Scientist: The target is a response regulator receiver and ANTAR domain protein from Mycobacteriaceae: MIKIDDIQDEVRWPDYCREVATTTPIRSVLSFQLFADHRAMGALNFYAQTADVFDSAAVEAGMVVATHVALAWNLARRDQQFRSALATRDIIGQAKGMFMERFKIDAVQAFEVLKRLSQNSNTPLVDIAQEIVRSEHRGCAGDN

The starting nanobody, numbered sequentially along its chain, is: EVQLVESGGGLVQAGGSLRLSCVASGIPSLGVLSAWYRQPPGNERDWVATILDESTNLADSVKGRFTVSRDNAKNTLYLQMNSLEPEDTATYYCWDVQTMIWGQGTLVTVSS

Backbone model:
């Protein structure tokens, strides 16, 4: 947390405070760092045009708001990561199944080939799998 | 341009032998996984053989008669076909994981 009671009296960040004082009506600042998985992910900032606005009650209220914003952000980010991981697993599974059927190899062999293609081309595994699935659709269109 | 070109097909009598070649161009090498397929006249394309690294696998209908091999120096996949039967009559295609394309095919006709 960073609190600036009066931008005109603040000495810790002279260039920032000078710019704020000359370009905005802002006089006081309260800033909370937002964390996700022990990492800083952003900030929640409160500004006022009057100095000394952020007392202890305002700090406590700001902390509660910042905690809820951080929680909501973490939940949304984890949900997006989960959906992305499911889609990735699905396309890789399709490519494995196509290799197993087309080349009469087992699932371990099919996955190993996908890994080698990814490593040899320096291309993410999901992108290799997607190209294979797309090429099968083109091959089906070309069959009699 | 990347190309796969099959060759070595032709007319042969039952019991005879042919060696098919698949030459890759436009790439530095064939991939780790290559296969042969065949399409009999009026039928769908069928799997014949796979080579993965040093391991080979063949369709039951050709086991003991056909052999698949690779020559990395020539960028070439081979299919040795022995004891040919009229049911082996088909257009033969190669496929390689590095190219993800089919060749033009080479016609093999086995007469009785």
């Amino acid at each position: 947390m960073i609190k600036i009671d009066d931008i005109q009296d603040e000495v810790r960040w002279p260039d920032y405070c000078r710019e704020v004082a000359t370009t905005t009506p802002i006089r006081s600042v309260l800033s909370f760092q937002l964390f996700a998985d022990h990492r800083a992910m952003g900030a929640l900032n409160f500004y006022a045009q009057t100095a000394d606005v952020f007392d202890s009650a305002a700090v406590e209220a700001g902390m509660v708001v910042a905690t809820h914003v951080a929680l909501a952000w973490n939940l949304a980010r984890r949900d997006q990561q989960f959906r992305s991981a499911l889609a990735t697993r699905d396309i890789i599974g399709q490519a494995k199944g196509m290799f197993m059927e087309r080349f009469k190899i087992d699932a371990v062999q099919a996955f190993e080939v996908l890994k080698r293609l990814s490593q040899n081309s320096n291309t993410p595994l999901v992108d290799i799998a997607q190209e294979i699935v797309r090429s099968e659709h083109r091959g089906c269109a070309g069959d009699n | 341009e990347v190309q796969l070109v099959e060759s070595g097909g032709g007319l042969v009598q039952a019991g005879g032998s042919l060696r098919l070649s698949c030459v890759a161009s436009g790439i530095p090498s064939l991939g780790v996984l290559s296969a042969w397929y065949r399409q009999p006249p009026g039928n769908e394309r069928d799997w014949v053989a796979t080579i993965l690294d040093e391991s080979t696998n063949l369709a039951d209908s050709v086991k003991g008669r056909f052999t698949v091999s690779r020559d990395n120096a020539k960028n070439t996949l081979y299919l040795q076909m022995n004891s040919l039967e009229p049911e082996d009559t088909a257009t033969y295609y190669c496929w390689d994981v590095q190219t993800m394309i089919w060749g033009q095919g080479t016609l093999v006709t086995v007469s009785s």

All structures and binding effects here are computed predictions, not measurements.

What does V97K in the binder's CDR3 do?

Colleague: It is expected to hurt. V97 rests against the target's F99 and L117, and with lysine no reliable binding pose emerges. A charge is probably unwelcome among those hydrophobic side chains, so the starting design remains the current lead.

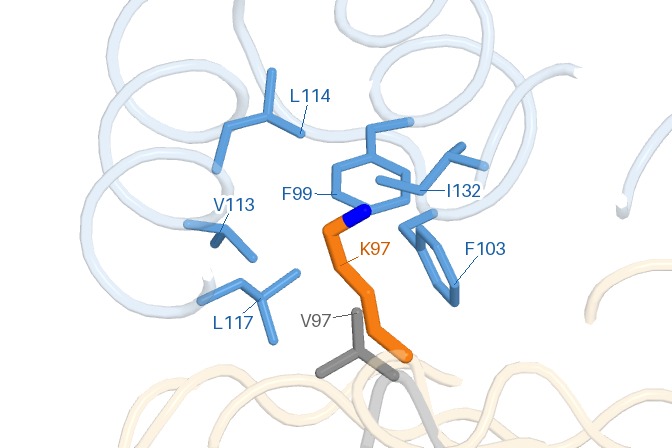
V97K overlaid on the earlier pose, with the old side chain gray, the new one orange and target F99, F103, V113, L114, L117 and I132 blue. The close-ups each come from a single predicted structure, whose polar contacts are dashed; the text follows the consensus of the predictions, so the two can differ.

Scientist: What about S29Y+L52Y, in CDR1 and CDR2?

Colleague: Computed binding goes down. S29 has no lasting target contact, while L52 lies against target Q109 and V113. The double mutant cannot be placed with confidence, and neither tyrosine can be blamed individually.

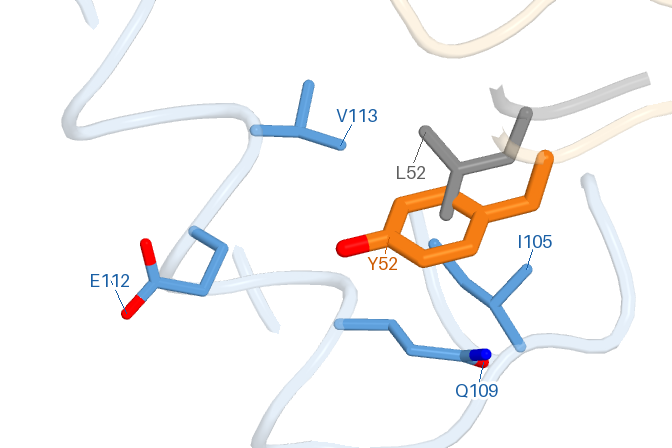
L52Y beside target I105, Q109, E112 and V113.

Scientist: And N57S in CDR2?

Colleague: The modelled interaction is about the same. N57 only grazes target K104, and serine makes no steady contact, so there seems little to lose. N57 stays.

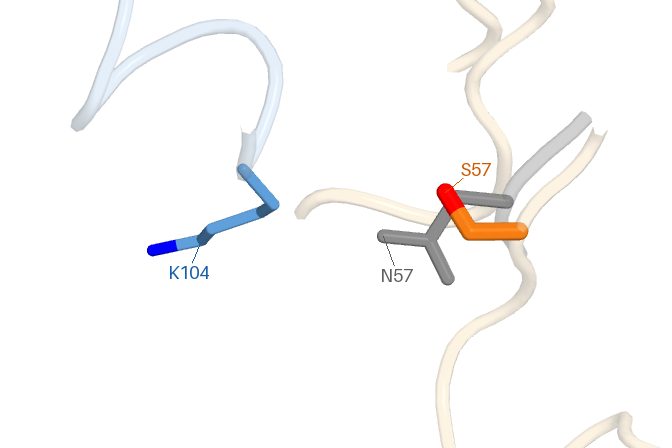
N57S beside target K104.

Scientist: How does L33K in CDR1 fare?

Colleague: The modelled interaction gets weaker. L33 nestles against target F103 and V113, whereas the lysine design has no convincing pose. Burying a charge on this nonpolar patch is probably costly.

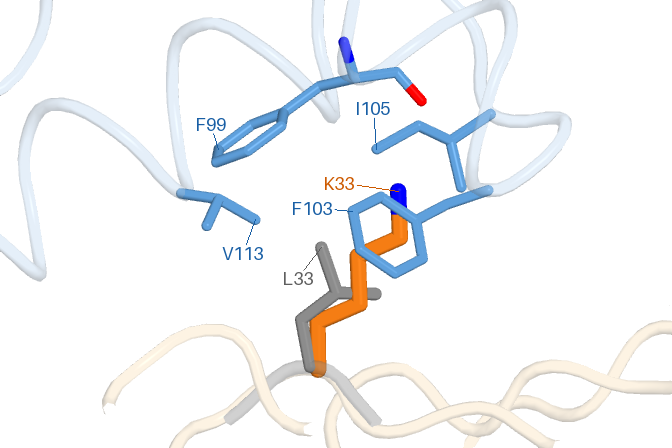
L33K overlaid on the earlier pose, with target F99, F103, I105 and V113.

Scientist: What happens with V32W+M100R, in CDR1 and CDR3?

Colleague: Computed binding goes up, making this the current lead. W32 keeps valine's contacts with target V113 and R116 and also reaches L117. R100 gives up methionine's packing against target I132 and just brushes L117, while binder V97 loses target F99. The broad indole ring may explain the gain by covering more of the helix, but the two mutations are not separated.

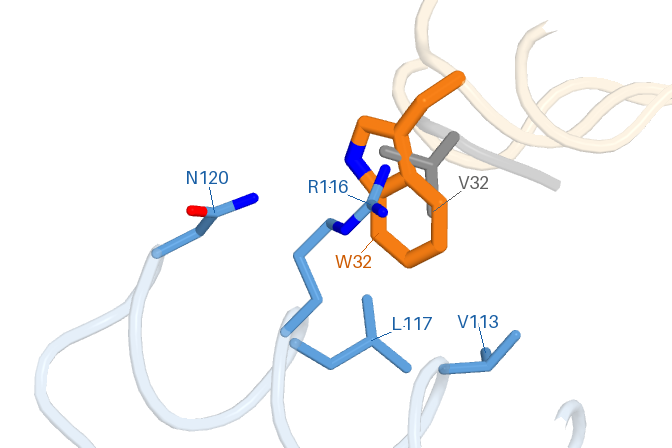
V32W beside target V113, R116, L117 and N120.

Scientist: On that background, what does S55G in CDR2 do?

Colleague: It is expected to hurt. Serine's faint contact with target Q109 disappears, and binder L52 loses Q109 too, although binder R100 gains a salt bridge to target E131. Glycine's flexibility may loosen the loop.

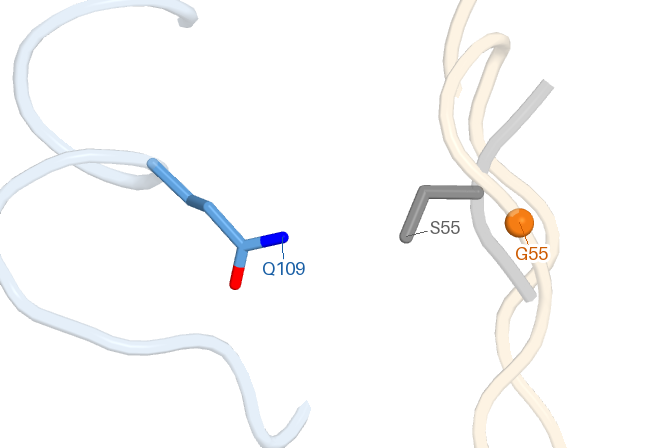
S55G beside target Q109.

Scientist: And S55K?

Colleague: Computed binding is essentially unchanged. Lysine, like serine, only skims target Q109, which suggests room for a long side chain at this edge. The current lead keeps S55.

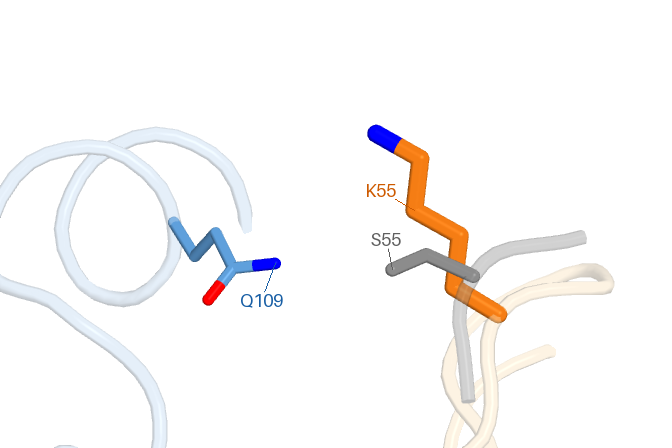
S55K beside target Q109.

Scientist: What about L52Y by itself?

Colleague: The modelled interaction gets stronger, and Y52 joins the current lead. Tyrosine keeps target V113 but drops Q109, while binder W95 and V97 both gain packing against target F99. The ring may help by shifting how the nanobody sits. The earlier design containing Y52 also carried Y29 and lacked V32W+M100R, so the setting differs.

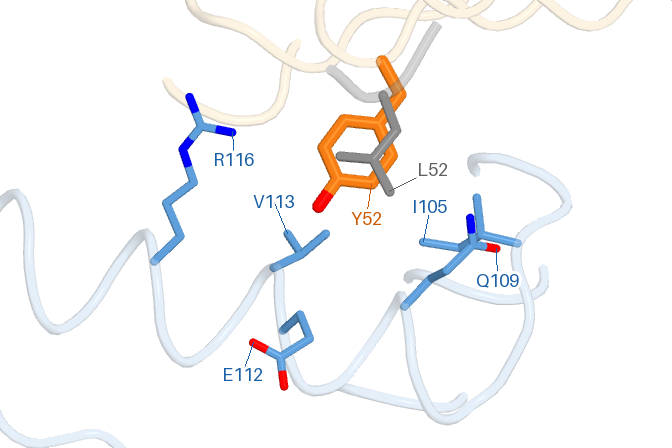
L52Y beside target I105, Q109, E112, V113 and R116.

Scientist: What does adding S29Y do now?

Colleague: Computed binding goes down, so S29 stays. Neither side chain touches the target consistently, and the contacts do not explain the loss.

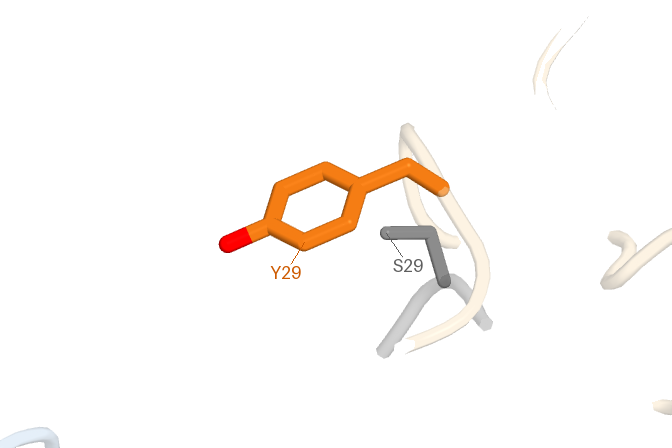
S29Y, with no target residue near enough to draw.

Scientist: How about A35L+D53I, in CDR1 and CDR2?

Colleague: The pair is expected to hurt badly. A35 sits against target F103, and D53 forms a salt bridge with target R116. The new design has no dependable pose. Leucine may crowd the ring and isoleucine cannot pair with the charge, so either could be responsible.

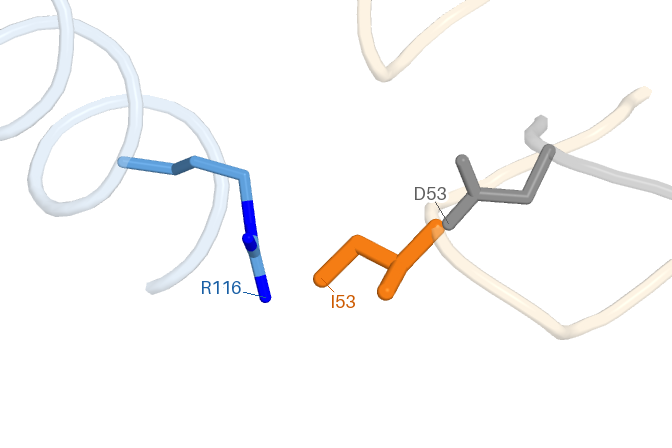
D53I beside target R116.

Scientist: And T50I+Y52W, both in CDR2?

Colleague: The modelled interaction gets much weaker. T50 touches target F103 and hydrogen-bonds to its backbone, while Y52 leans on target V113. After the mutations, the placement is uncertain. Isoleucine lacks threonine's hydroxyl and tryptophan adds bulk, but this design cannot distinguish those costs.

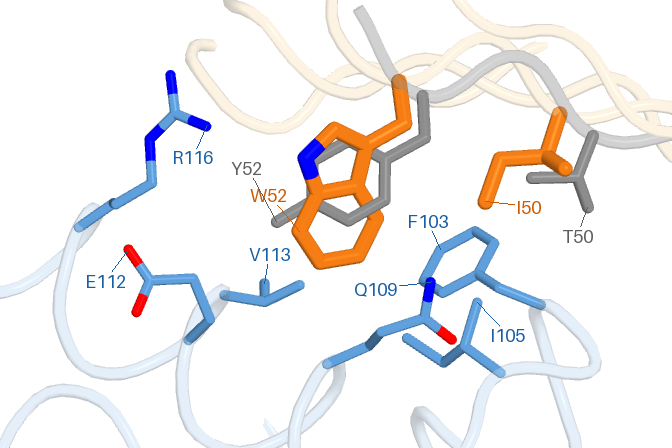
T50I+Y52W beside target F103, I105, Q109, E112, V113 and R116.

Scientist: What comes of W32R+W95F, in CDR1 and CDR3?

Colleague: Computed binding goes down sharply. W32 covers target V113, R116 and L117, and W95 covers target F99, R102 and F103. Without them, no trustworthy pose appears. The new arginine may repel target R116, and phenylalanine offers less packing surface, though their shares are unknown.

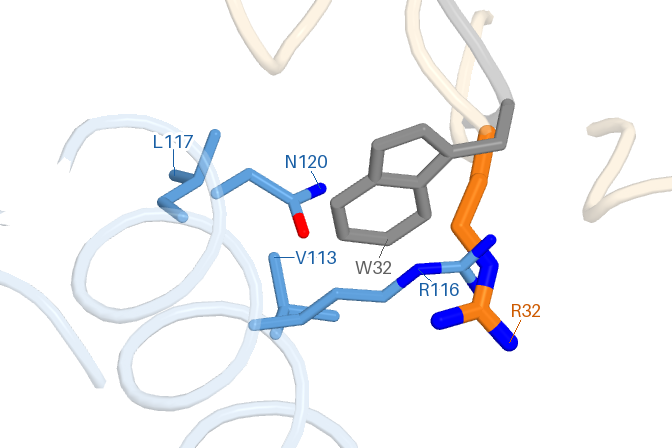
W32R overlaid on the earlier pose, with target V113, R116, L117 and N120.

Scientist: What about S34L+R100K, in the same loops?

Colleague: This is expected to hurt a great deal. In the current lead, S34 lightly touches target F103 and R100 has a salt bridge to target E131. The mutant's position is unresolved. Lysine keeps the charge but has less reach, and leucine may be too bulky, so either or both could matter.

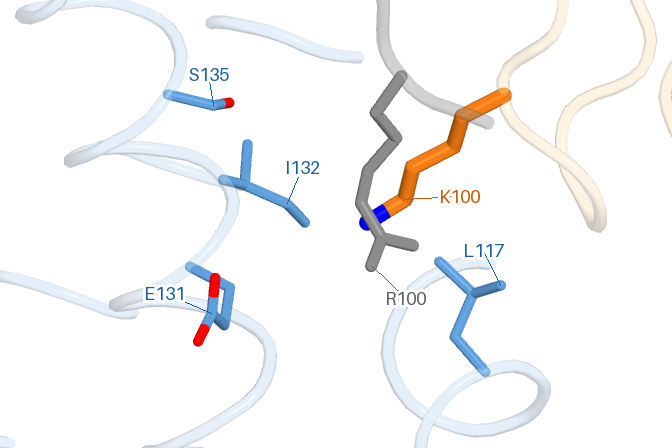
R100K beside target L117, E131, I132 and S135.

Scientist: How does L33I fare?

Colleague: It is expected to help, and I33 enters the current lead. Isoleucine retains target F103 and V113 and adds I105, while the binder's framework Y37 gains a hydrogen bond to the backbone of target E101. Unlike lysine, isoleucine keeps the site nonpolar, and branching nearer the backbone seems to fit better than leucine's shape.

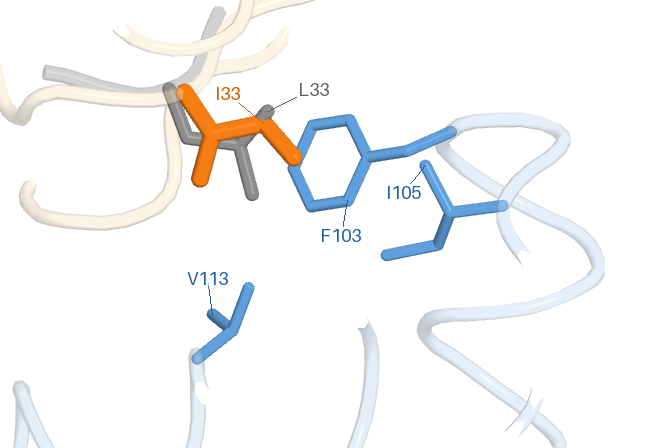
L33I beside target F103, I105 and V113.

Scientist: And I33L+I101L, pairing the reversal with a CDR3 mutation?

Colleague: The modelled interaction gets far weaker. L33 loses target I105, and binder Y37, W95 and W102 lose their contacts with target E101, M98 and R102, respectively. Binder position 101 has no steady contact either way. The drop exceeds the earlier gain from L33I, so I101L may contribute indirectly.

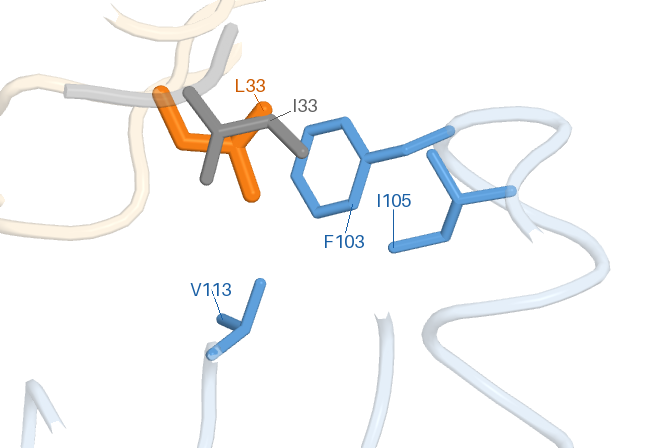
I33L beside target F103, I105 and V113.

Scientist: What does T50V do alone?

Colleague: Computed binding goes down steeply, and no pose is well supported. Valine is nearly threonine's shape but has a methyl in place of the hydroxyl. That points to the hydrogen bond with the backbone of target F103, consistent with the loss for T50I+Y52W.

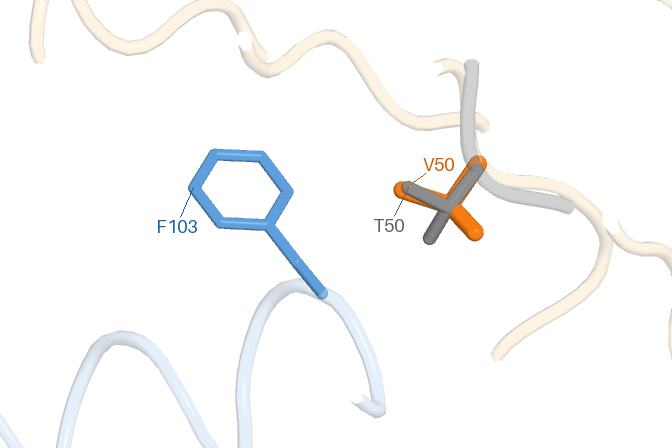
T50V overlaid on the earlier pose, with target F103.

Scientist: And S29Y, with I33 in place?

Colleague: The modelled interaction holds roughly level, so S29 stays. Position 29 again makes no lasting contact, though binder V97 picks up target F103. Tyrosine's effect here seems to depend on the background, with no predicted benefit in any tried.

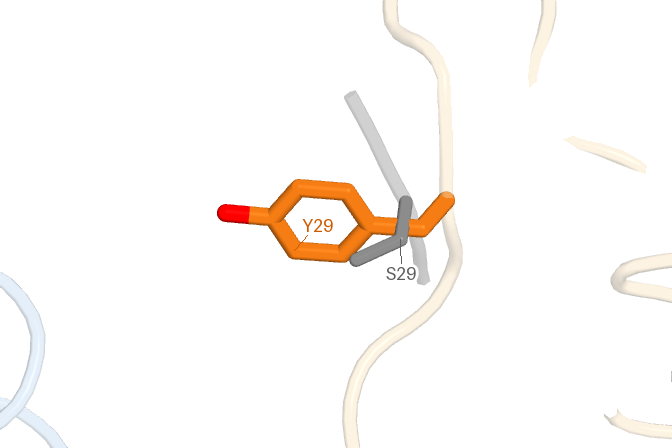
S29Y, with no target residue close enough to show.

Scientist: Which design is best overall?

Colleague: The one carrying V32W+L33I+L52Y+M100R. Its computed binding is far better than the starting design's, and its predicted interface is moderately confident. Its sequence is: EVQLVESGGGLVQAGGSLRLSCVASGIPSLGWISAWYRQPPGNERDWVATIYDESTNLADSVKGRFTVSRDNAKNTLYLQMNSLEPEDTATYYCWDVQTRIWGQGTLVTVSS

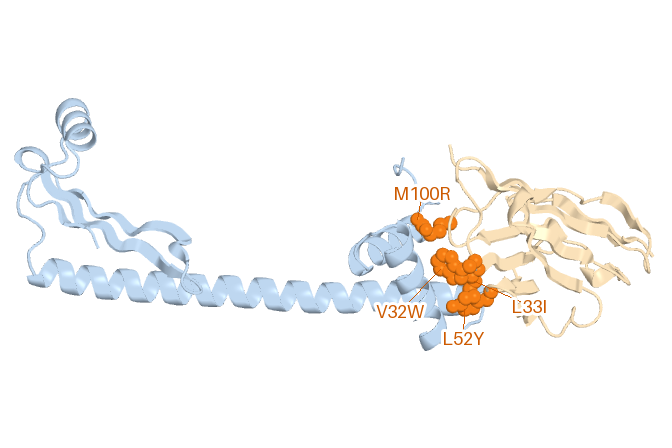
The final complex, with the target pale blue, the binder pale orange and the mutated side chains as orange spheres.

Scientist: So what does this target want from a binder?

Colleague: The predictions favor well-fitted hydrophobic cover around target F99, F103, I105, V113 and L117. The binder supplies it with aromatic W32, Y52 and W95, branched I33 and V97, and small A35. Only I33 and Y52 show gains as single mutations.

Polar contacts complete the modelled site. Binder T50 appears to need its hydroxyl for the backbone of target F103, and binder Y37 bonds to the backbone of target E101 and R102. The binder's acidic D53 and basic R100 pair with target R116 and E131, although their individual value is untested.

The predictions argue against lysine at binder positions 33 and 97, glycine at 55 and removing the hydroxyl at 50. More tentatively, since the evidence comes from paired mutations, they discourage enlarging 34 or 35, removing the acid at 53, altering I101, or replacing the tryptophans at 32 and 95.